# Side-chain requirements of a minibinder against WtpC

The target is the molybdate/tungstate import ATP-binding protein WtpC.

Target sequence: MSSIIEFKDISKHYSDSDFSIDNFNLSVEKGDFVTMIGGSGCGKTTILKMINGLITPDRGSVIVNGKDVSESDIVELRRRIGYAIQGTMLFPHLNVRENIAYVPNLIHENDSEKTDEAIDKWLDIVGLDSSILNRYPHELSGGQQQRVGIARALAASPAILLMDEPFSAVDEITRTQLQKEMKEIHEKTKITVMFVTHDIREALYLADKVLVMQNGIVHQFDTPNEVLNHPATPFVEKLLERTKFILNK

Starting minibinder sequence: MTLFERLRIMYEASLFEDLKAKARRYFPGISEEEVEEKARYWLQQERQFADNNPAVLRKLIRKFLRRLQ

Backbone model:
Amino acid sequence: MSSIIEFKDISKHYSDSDFSIDNFNLSVEKGDFVTMIGGSGCGKTTILKMINGLITPDRGSVIVNGKDVSESDIVELRRRIGYAIQGTMLFPHLNVRENIAYVPNLIHENDSEKTDEAIDKWLDIVGLDSSILNRYPHELSGGQQQRVGIARALAASPAILLMDEPFSAVDEITRTQLQKEMKEIHEKTKITVMFVTHDIREALYLADKVLVMQNGIVHQFDTPNEVLNHPATPFVEKLLERTKFILNK
Amino acid sequence: MTLFERLRIMYEASLFEDLKAKARRYFPGISEEEVEEKARYWLQQERQFADNNPAVLRKLIRKFLRRLQ
């Protein structure tokens, strides 16, 4: 098993904030579903944006799929990354087909057959019937909109999927269903996932590995079982005391 | 202003006209003020997506440039 994402001695300071990242190290194995949890302003989104090259670290290196993000061919690197923003941000003026095909159309220029293959593949994987392809986002349920958003993020067949609180805008029933679907999608595809959430139950349910962060510091990076049974720091322990009470099976 | 920035401005102006045409088609009979409002909102959504996806933005502009010949 090999790492697909590595953070090596990362530092980042924001002049308008108390927040900083100092000497951050993390290694993510190919195919792992990694959830990231921690206190408000702990650096989770900053870490995601460094993977996608949207934020440059002050020190250290980020290696993605064997290549330093700072290298000159960043366009090819970023083609392998899908990025889903908080909530469902479907283009309201495009139907489902057009939303999912947005990136594939750019990649497979003048090859509608490859685009249609990508649409059919990801629609099936996210559990949506082709009958909705001509519908617009306002004609979809919240759950359908989220599934279309996931399909859009996956449509270019990325090696890595980055998700930033993707289920925060949906009701609890729909969110539970989406969590189950996401777990099934990951099992089918074994795509590497980095999933930011504030919901510790969600993090423990979805993950192969849970990253617990506070103030730019890694408190623990382990399986859900290890985090639950062998919390590495008092911060993790406190976080889990609420979770164990709530999770009461 | 760089060439890329100039091309992006031209691309977004072209996209805005396409979006206005789409709004007129989708909502026959609305005023031109309403057409512009819808088109600006839709442009903002596409712009936000492109800003978060620099590789997509570059492909969009390259595709636009080829249309210009």

All structures here are computed rather than measured, so every effect on binding should be read as a prediction.

## The target loop around P92 and its surroundings

The first design combines Y26→R/W42→Y. In the starting binder, Y26 on helix 1 packs against and hydrogen-bonds to target Y136, while W42 on helix 2 rests on target H93. Predicted affinity rises sharply, and this design becomes the baseline. R26 keeps the packing on Y136 and hydrogen-bonds to target H138 and the backbone of target P92. Y42 covers both P92 and H93, and binder K22 now packs against H93. The broader grip on this loop may explain the gain, although this comparison cannot separate the substitutions.

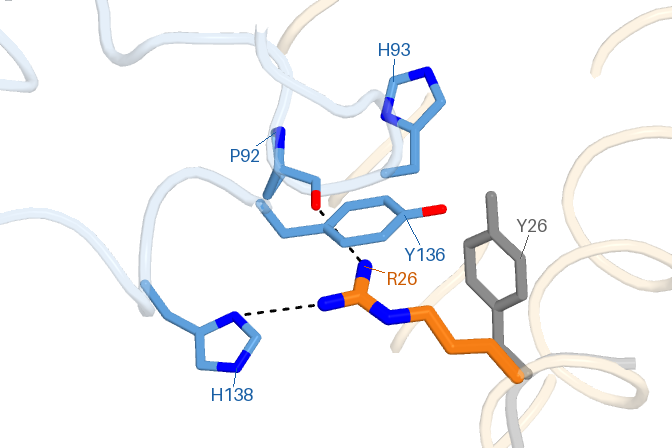
Y26→R near target P92, H93, Y136 and H138, with the old side chain gray, the new one orange and target residues blue. Each close-up shows one of several predicted models, with close polar atoms joined by dashes; the description keeps to bonds found in a majority of the models.

Q48→H alters a helix 2 residue that only grazes target T88. The modelled interface is essentially unchanged, and Q48 stays. Histidine merely brushes target I85 and T88, which suggests a peripheral position.

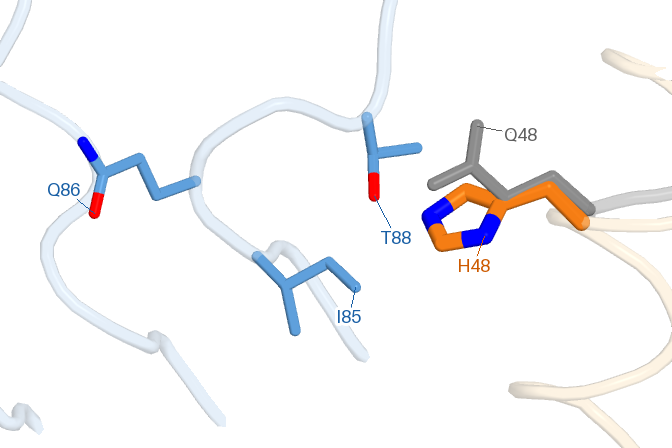
Q48→H beside target I85, Q86 and T88.

P54→Y replaces a proline at the start of helix 3 that lies against target L54 and R78. The calculation strongly disfavors it. No reliable binding pose emerges; tyrosine may be too bulky here, or proline may help shape the start of the helix.

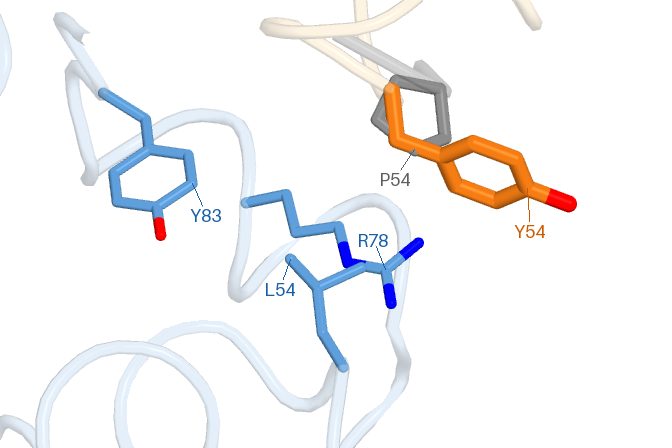
P54→Y with target L54, R78 and Y83.

## Helix 2 and its flanking helices

Y42→D exchanges the binder ring covering target P92 and H93 for a short acidic group. This design is expected to be a much weaker binder. It cannot be placed with confidence, plausibly because aspartate offers little packing surface and is costly to withdraw from water.

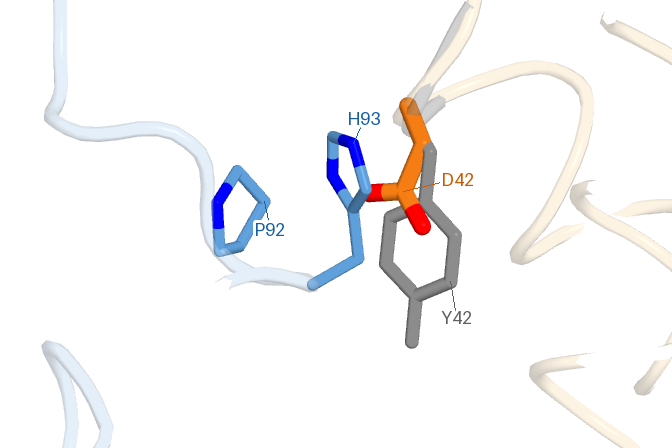
Y42→D laid onto the baseline pose, beside target P92 and H93.

F49→S changes a helix 2 residue nestled among target I85, F91, Y102, V103 and R152. Predicted affinity falls steeply. The pose becomes uncertain, and a small polar serine would presumably leave this largely hydrophobic pocket unfilled.

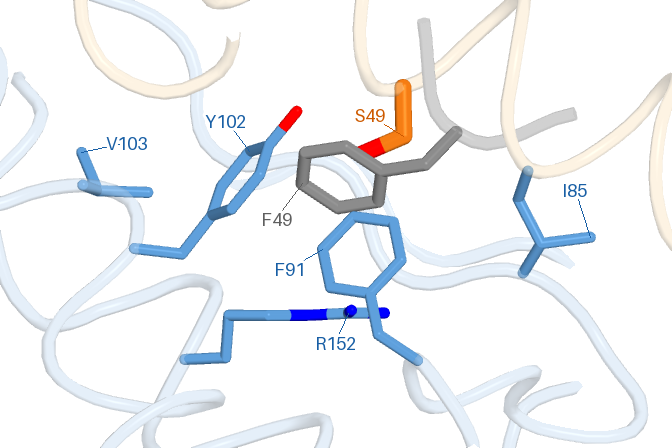
F49→S among target I85, F91, Y102, V103 and R152.

In E46→F, the original glutamate on helix 2 packs against target F91 and H93 and hydrogen-bonds to target H93 and Y102. The modelled interface deteriorates severely, leaving no dependable pose. Phenylalanine cannot make those hydrogen bonds, which probably matter even among so many aromatic neighbors.

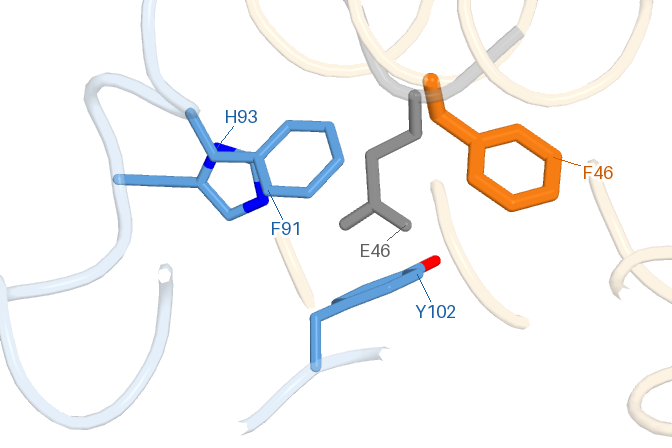
E46→F superimposed on the baseline pose, with target F91, H93 and Y102.

Y42→F removes only the hydroxyl from the binder ring on target P92 and H93. Predicted affinity holds about level, and the baseline keeps tyrosine. Phenylalanine makes the same contacts, implying that the hydroxyl is dispensable.

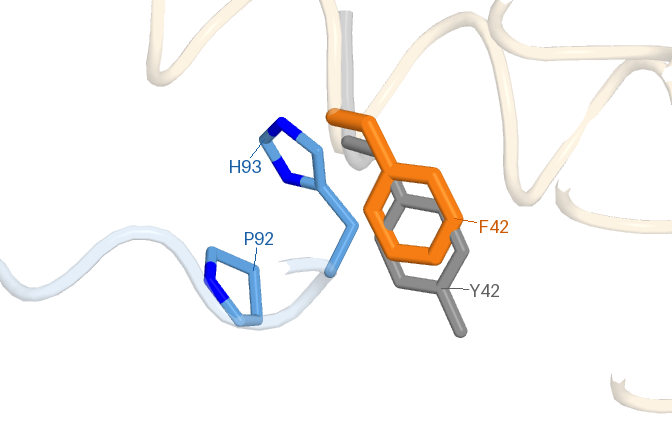
Y42→F against target P92 and H93.

On helix 3, K63→F replaces a lysine in glancing contact with target L106. The substitution is predicted to weaken binding greatly. Phenylalanine touches L106 just as lightly, so the contacts do not explain the result.

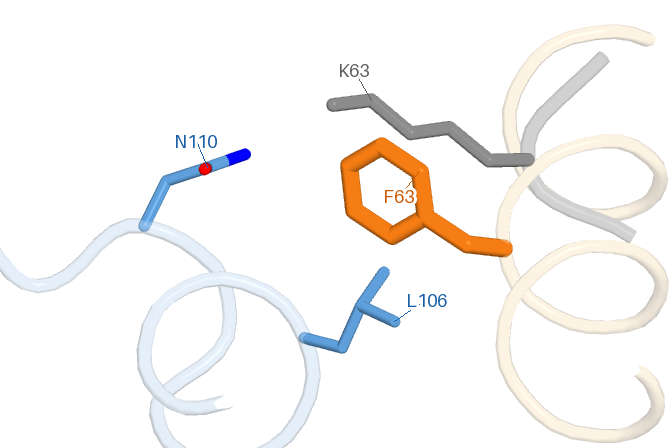
K63→F near target L106 and N110.

The next design pairs E46→K/N53→L. Binder E46 hydrogen-bonds to target H93 and Y102, and N53, in the loop between helices 2 and 3, leans on target Y83. The pair is heavily disfavored by the calculation and yields no trustworthy pose. Charge reversal, an altered loop or both could be responsible.

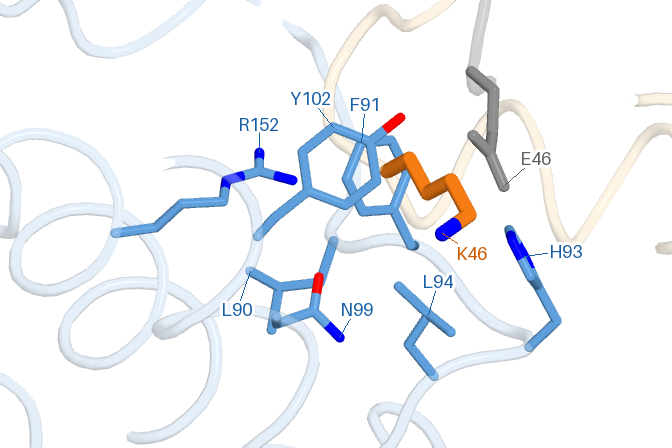
E46→K laid onto the baseline pose, with target residues including F91, H93 and Y102.

F49→I/R66→K changes both the binder ring in the pocket by target F91 and Y102 and a helix 3 arginine that only just reaches target E109. Predicted affinity drops far below the baseline. The binding geometry is unresolved; a branched isoleucine may fill the pocket poorly, but its effect is not isolated.

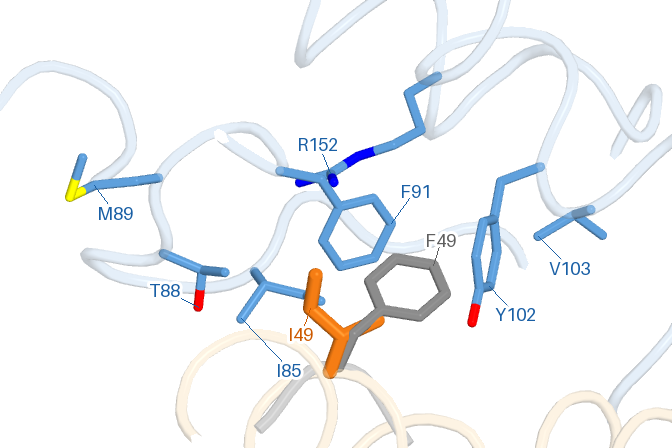
F49→I overlaid on the baseline pose, with target residues including F91, Y102, V103 and R152.

L19→H alters a helix 1 leucine that sits against target H93. The modelled interface deteriorates markedly. Histidine still meets H93, but binder K22 loses its packing there, R26 loses its hydrogen bond to the target P92 backbone, and E46 loses its bond to target Y102. A polar ring in place of leucine seems to unsettle the neighboring side chains.

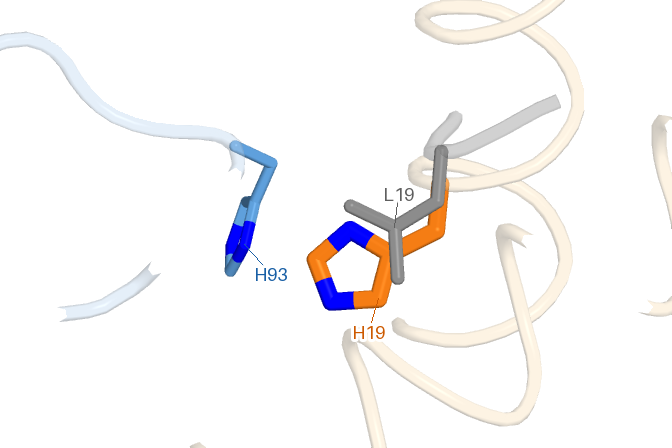
L19→H next to target H93.

Y42→L puts an aliphatic side chain where the binder's tyrosine spans target P92 and H93. A far weaker binder is expected. No convincing pose is found, suggesting that hydrophobicity alone is insufficient and that this position needs a flat aromatic face.

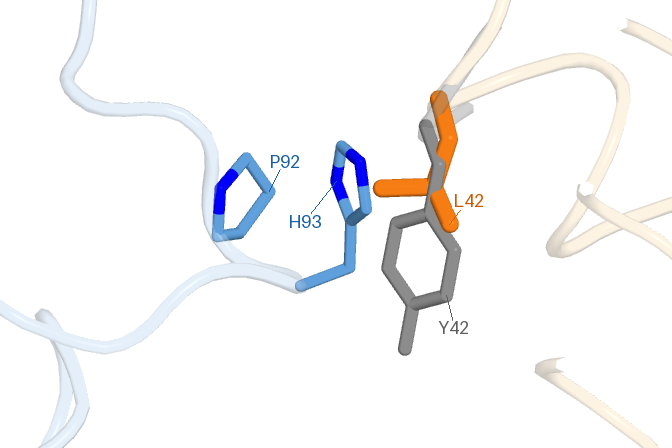
Y42→L beside target P92 and H93.

## The target surfaces around L106 and M89

K59→L replaces a helix 3 lysine that packs against target L106 while lying close to the positive charge of target R79. Predicted affinity rises, and L59 joins the baseline. Leucine preserves the L106 contact, so the benefit probably comes from relieving repulsion between like charges.

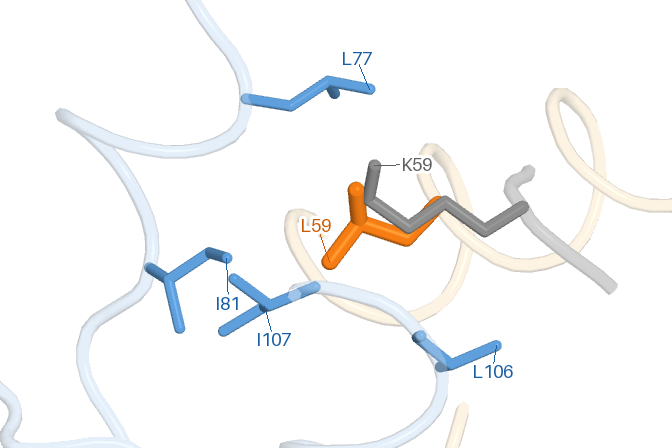
K59→L among target L77, I81, L106 and I107.

Q45→I changes a helix 2 glutamine resting on target P92. The modelled interface improves, and this substitution is also carried forward. Isoleucine reaches target M89 and F91 as well as P92, while binder N52 gains packing against target I85. A branched nonpolar side chain appears to match this hydrophobic stretch of loop better than an amide does.

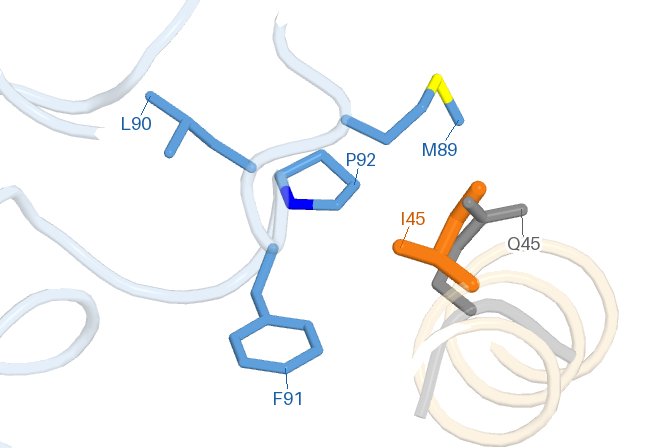
Q45→I against target M89, L90, F91 and P92.

## The rim and the aromatic center

Near the end of helix 2, D51→I replaces an aspartate that skims target L54. The design is expected to be a weaker binder and is set aside. Isoleucine makes the same marginal contact, leaving no evident explanation at the interface.

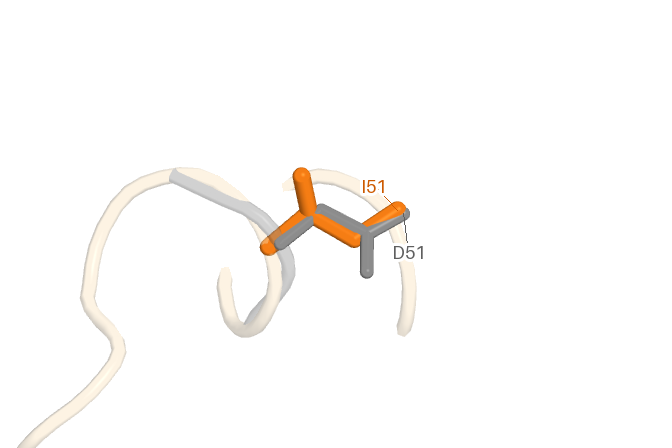
D51→I, with no target residue close enough to be drawn.

F49→L/R58→P alters the binder ring contacting target F91, Y102, V103 and R152, together with a helix 3 arginine lying on target V75. The combination is predicted to weaken binding substantially. L49 retains F91 and Y102 but loses V103 and R152, and the backbone hydrogen bond between binder N52 and target N52 disappears. P58 still meets V75, though proline may distort the helix. Either that distortion or an underfilled pocket could account for the loss.

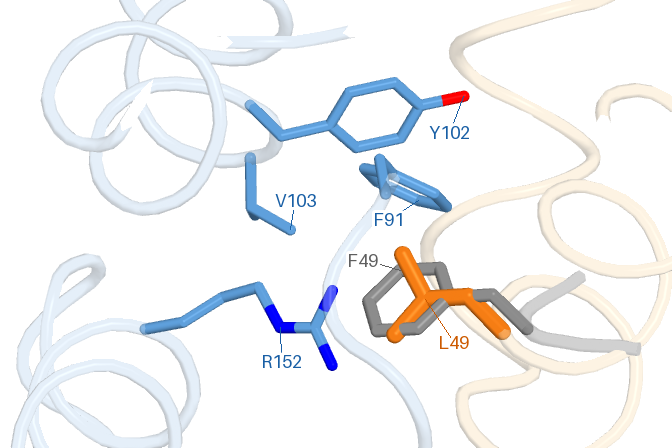
F49→L with target F91, Y102, V103 and R152.

E46→K, now alone, reverses the charge of the binder residue that hydrogen-bonds to target H93 and Y102. Predicted affinity falls. Lysine keeps the packing on target F91, H93 and Y102 and a hydrogen bond to Y102, but the bond to H93 is lost, consistent with a need for an acceptor here. The penalty is milder than for E46→K/N53→L, hinting that N53→L added a cost, although the baselines differ.

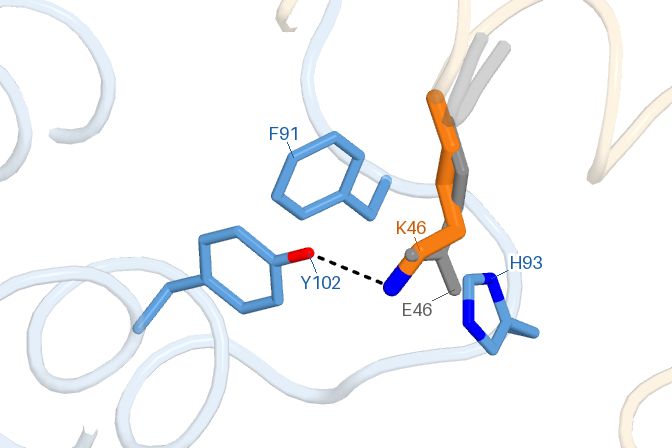
E46→K beside target F91, H93 and Y102.

Y42→W restores the starting residue where the binder's tyrosine covers target P92 and H93. The calculation shows no clear preference, so Y42 remains. Tryptophan packs only against H93, yet its aromatic face apparently suffices. This points to Y26→R as the likelier source of the first design's gain, with the caveat that other positions have since changed.

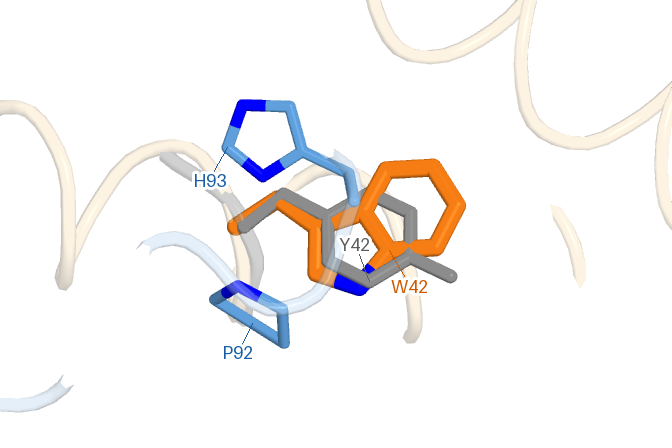
Y42→W near target P92 and H93.

## The interface as a whole

The best design carries Y26→R/W42→Y/Q45→I/K59→L. Its interface is modelled with confidence, and it is expected to be a much stronger binder than the starting design.

Final sequence: MTLFERLRIMYEASLFEDLKAKARRRFPGISEEEVEEKARYYLQIERQFADNNPAVLRLLIRKFLRRLQ

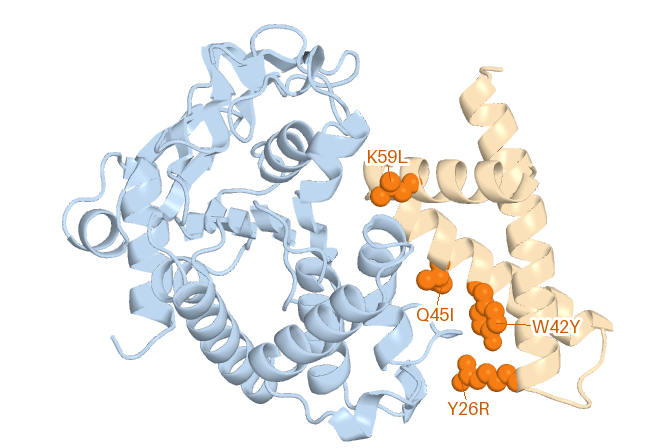
The final complex, with the target pale blue, the binder pale orange and side chains that differ from the start as orange spheres.

The predictions favor a binder whose helix 2 lies across target F91, P92, H93 and Y102. On that helix they prefer an aromatic ring at position 42, a nonpolar isoleucine at 45, a hydrogen-bonding glutamate at 46 and a pocket-filling phenylalanine at 49. On helix 1 they favor leucine at 19 against target H93 and, probably, arginine at 26, which in the final model packs against target Y136 without its earlier hydrogen bonds. On helix 3 they favor proline at 54 and an uncharged leucine at 59 against target L106.

The calculations argue against non-aromatic residues at binder position 42, smaller side chains at 49, loss of the carboxylate at 46 and a positive charge near target R79. They also disfavor the hydrophobic replacements tried at the lightly engaged binder residues D51 and K63. Added hydrophobicity is predicted to help where it meets nonpolar target surface without sacrificing a hydrogen bond.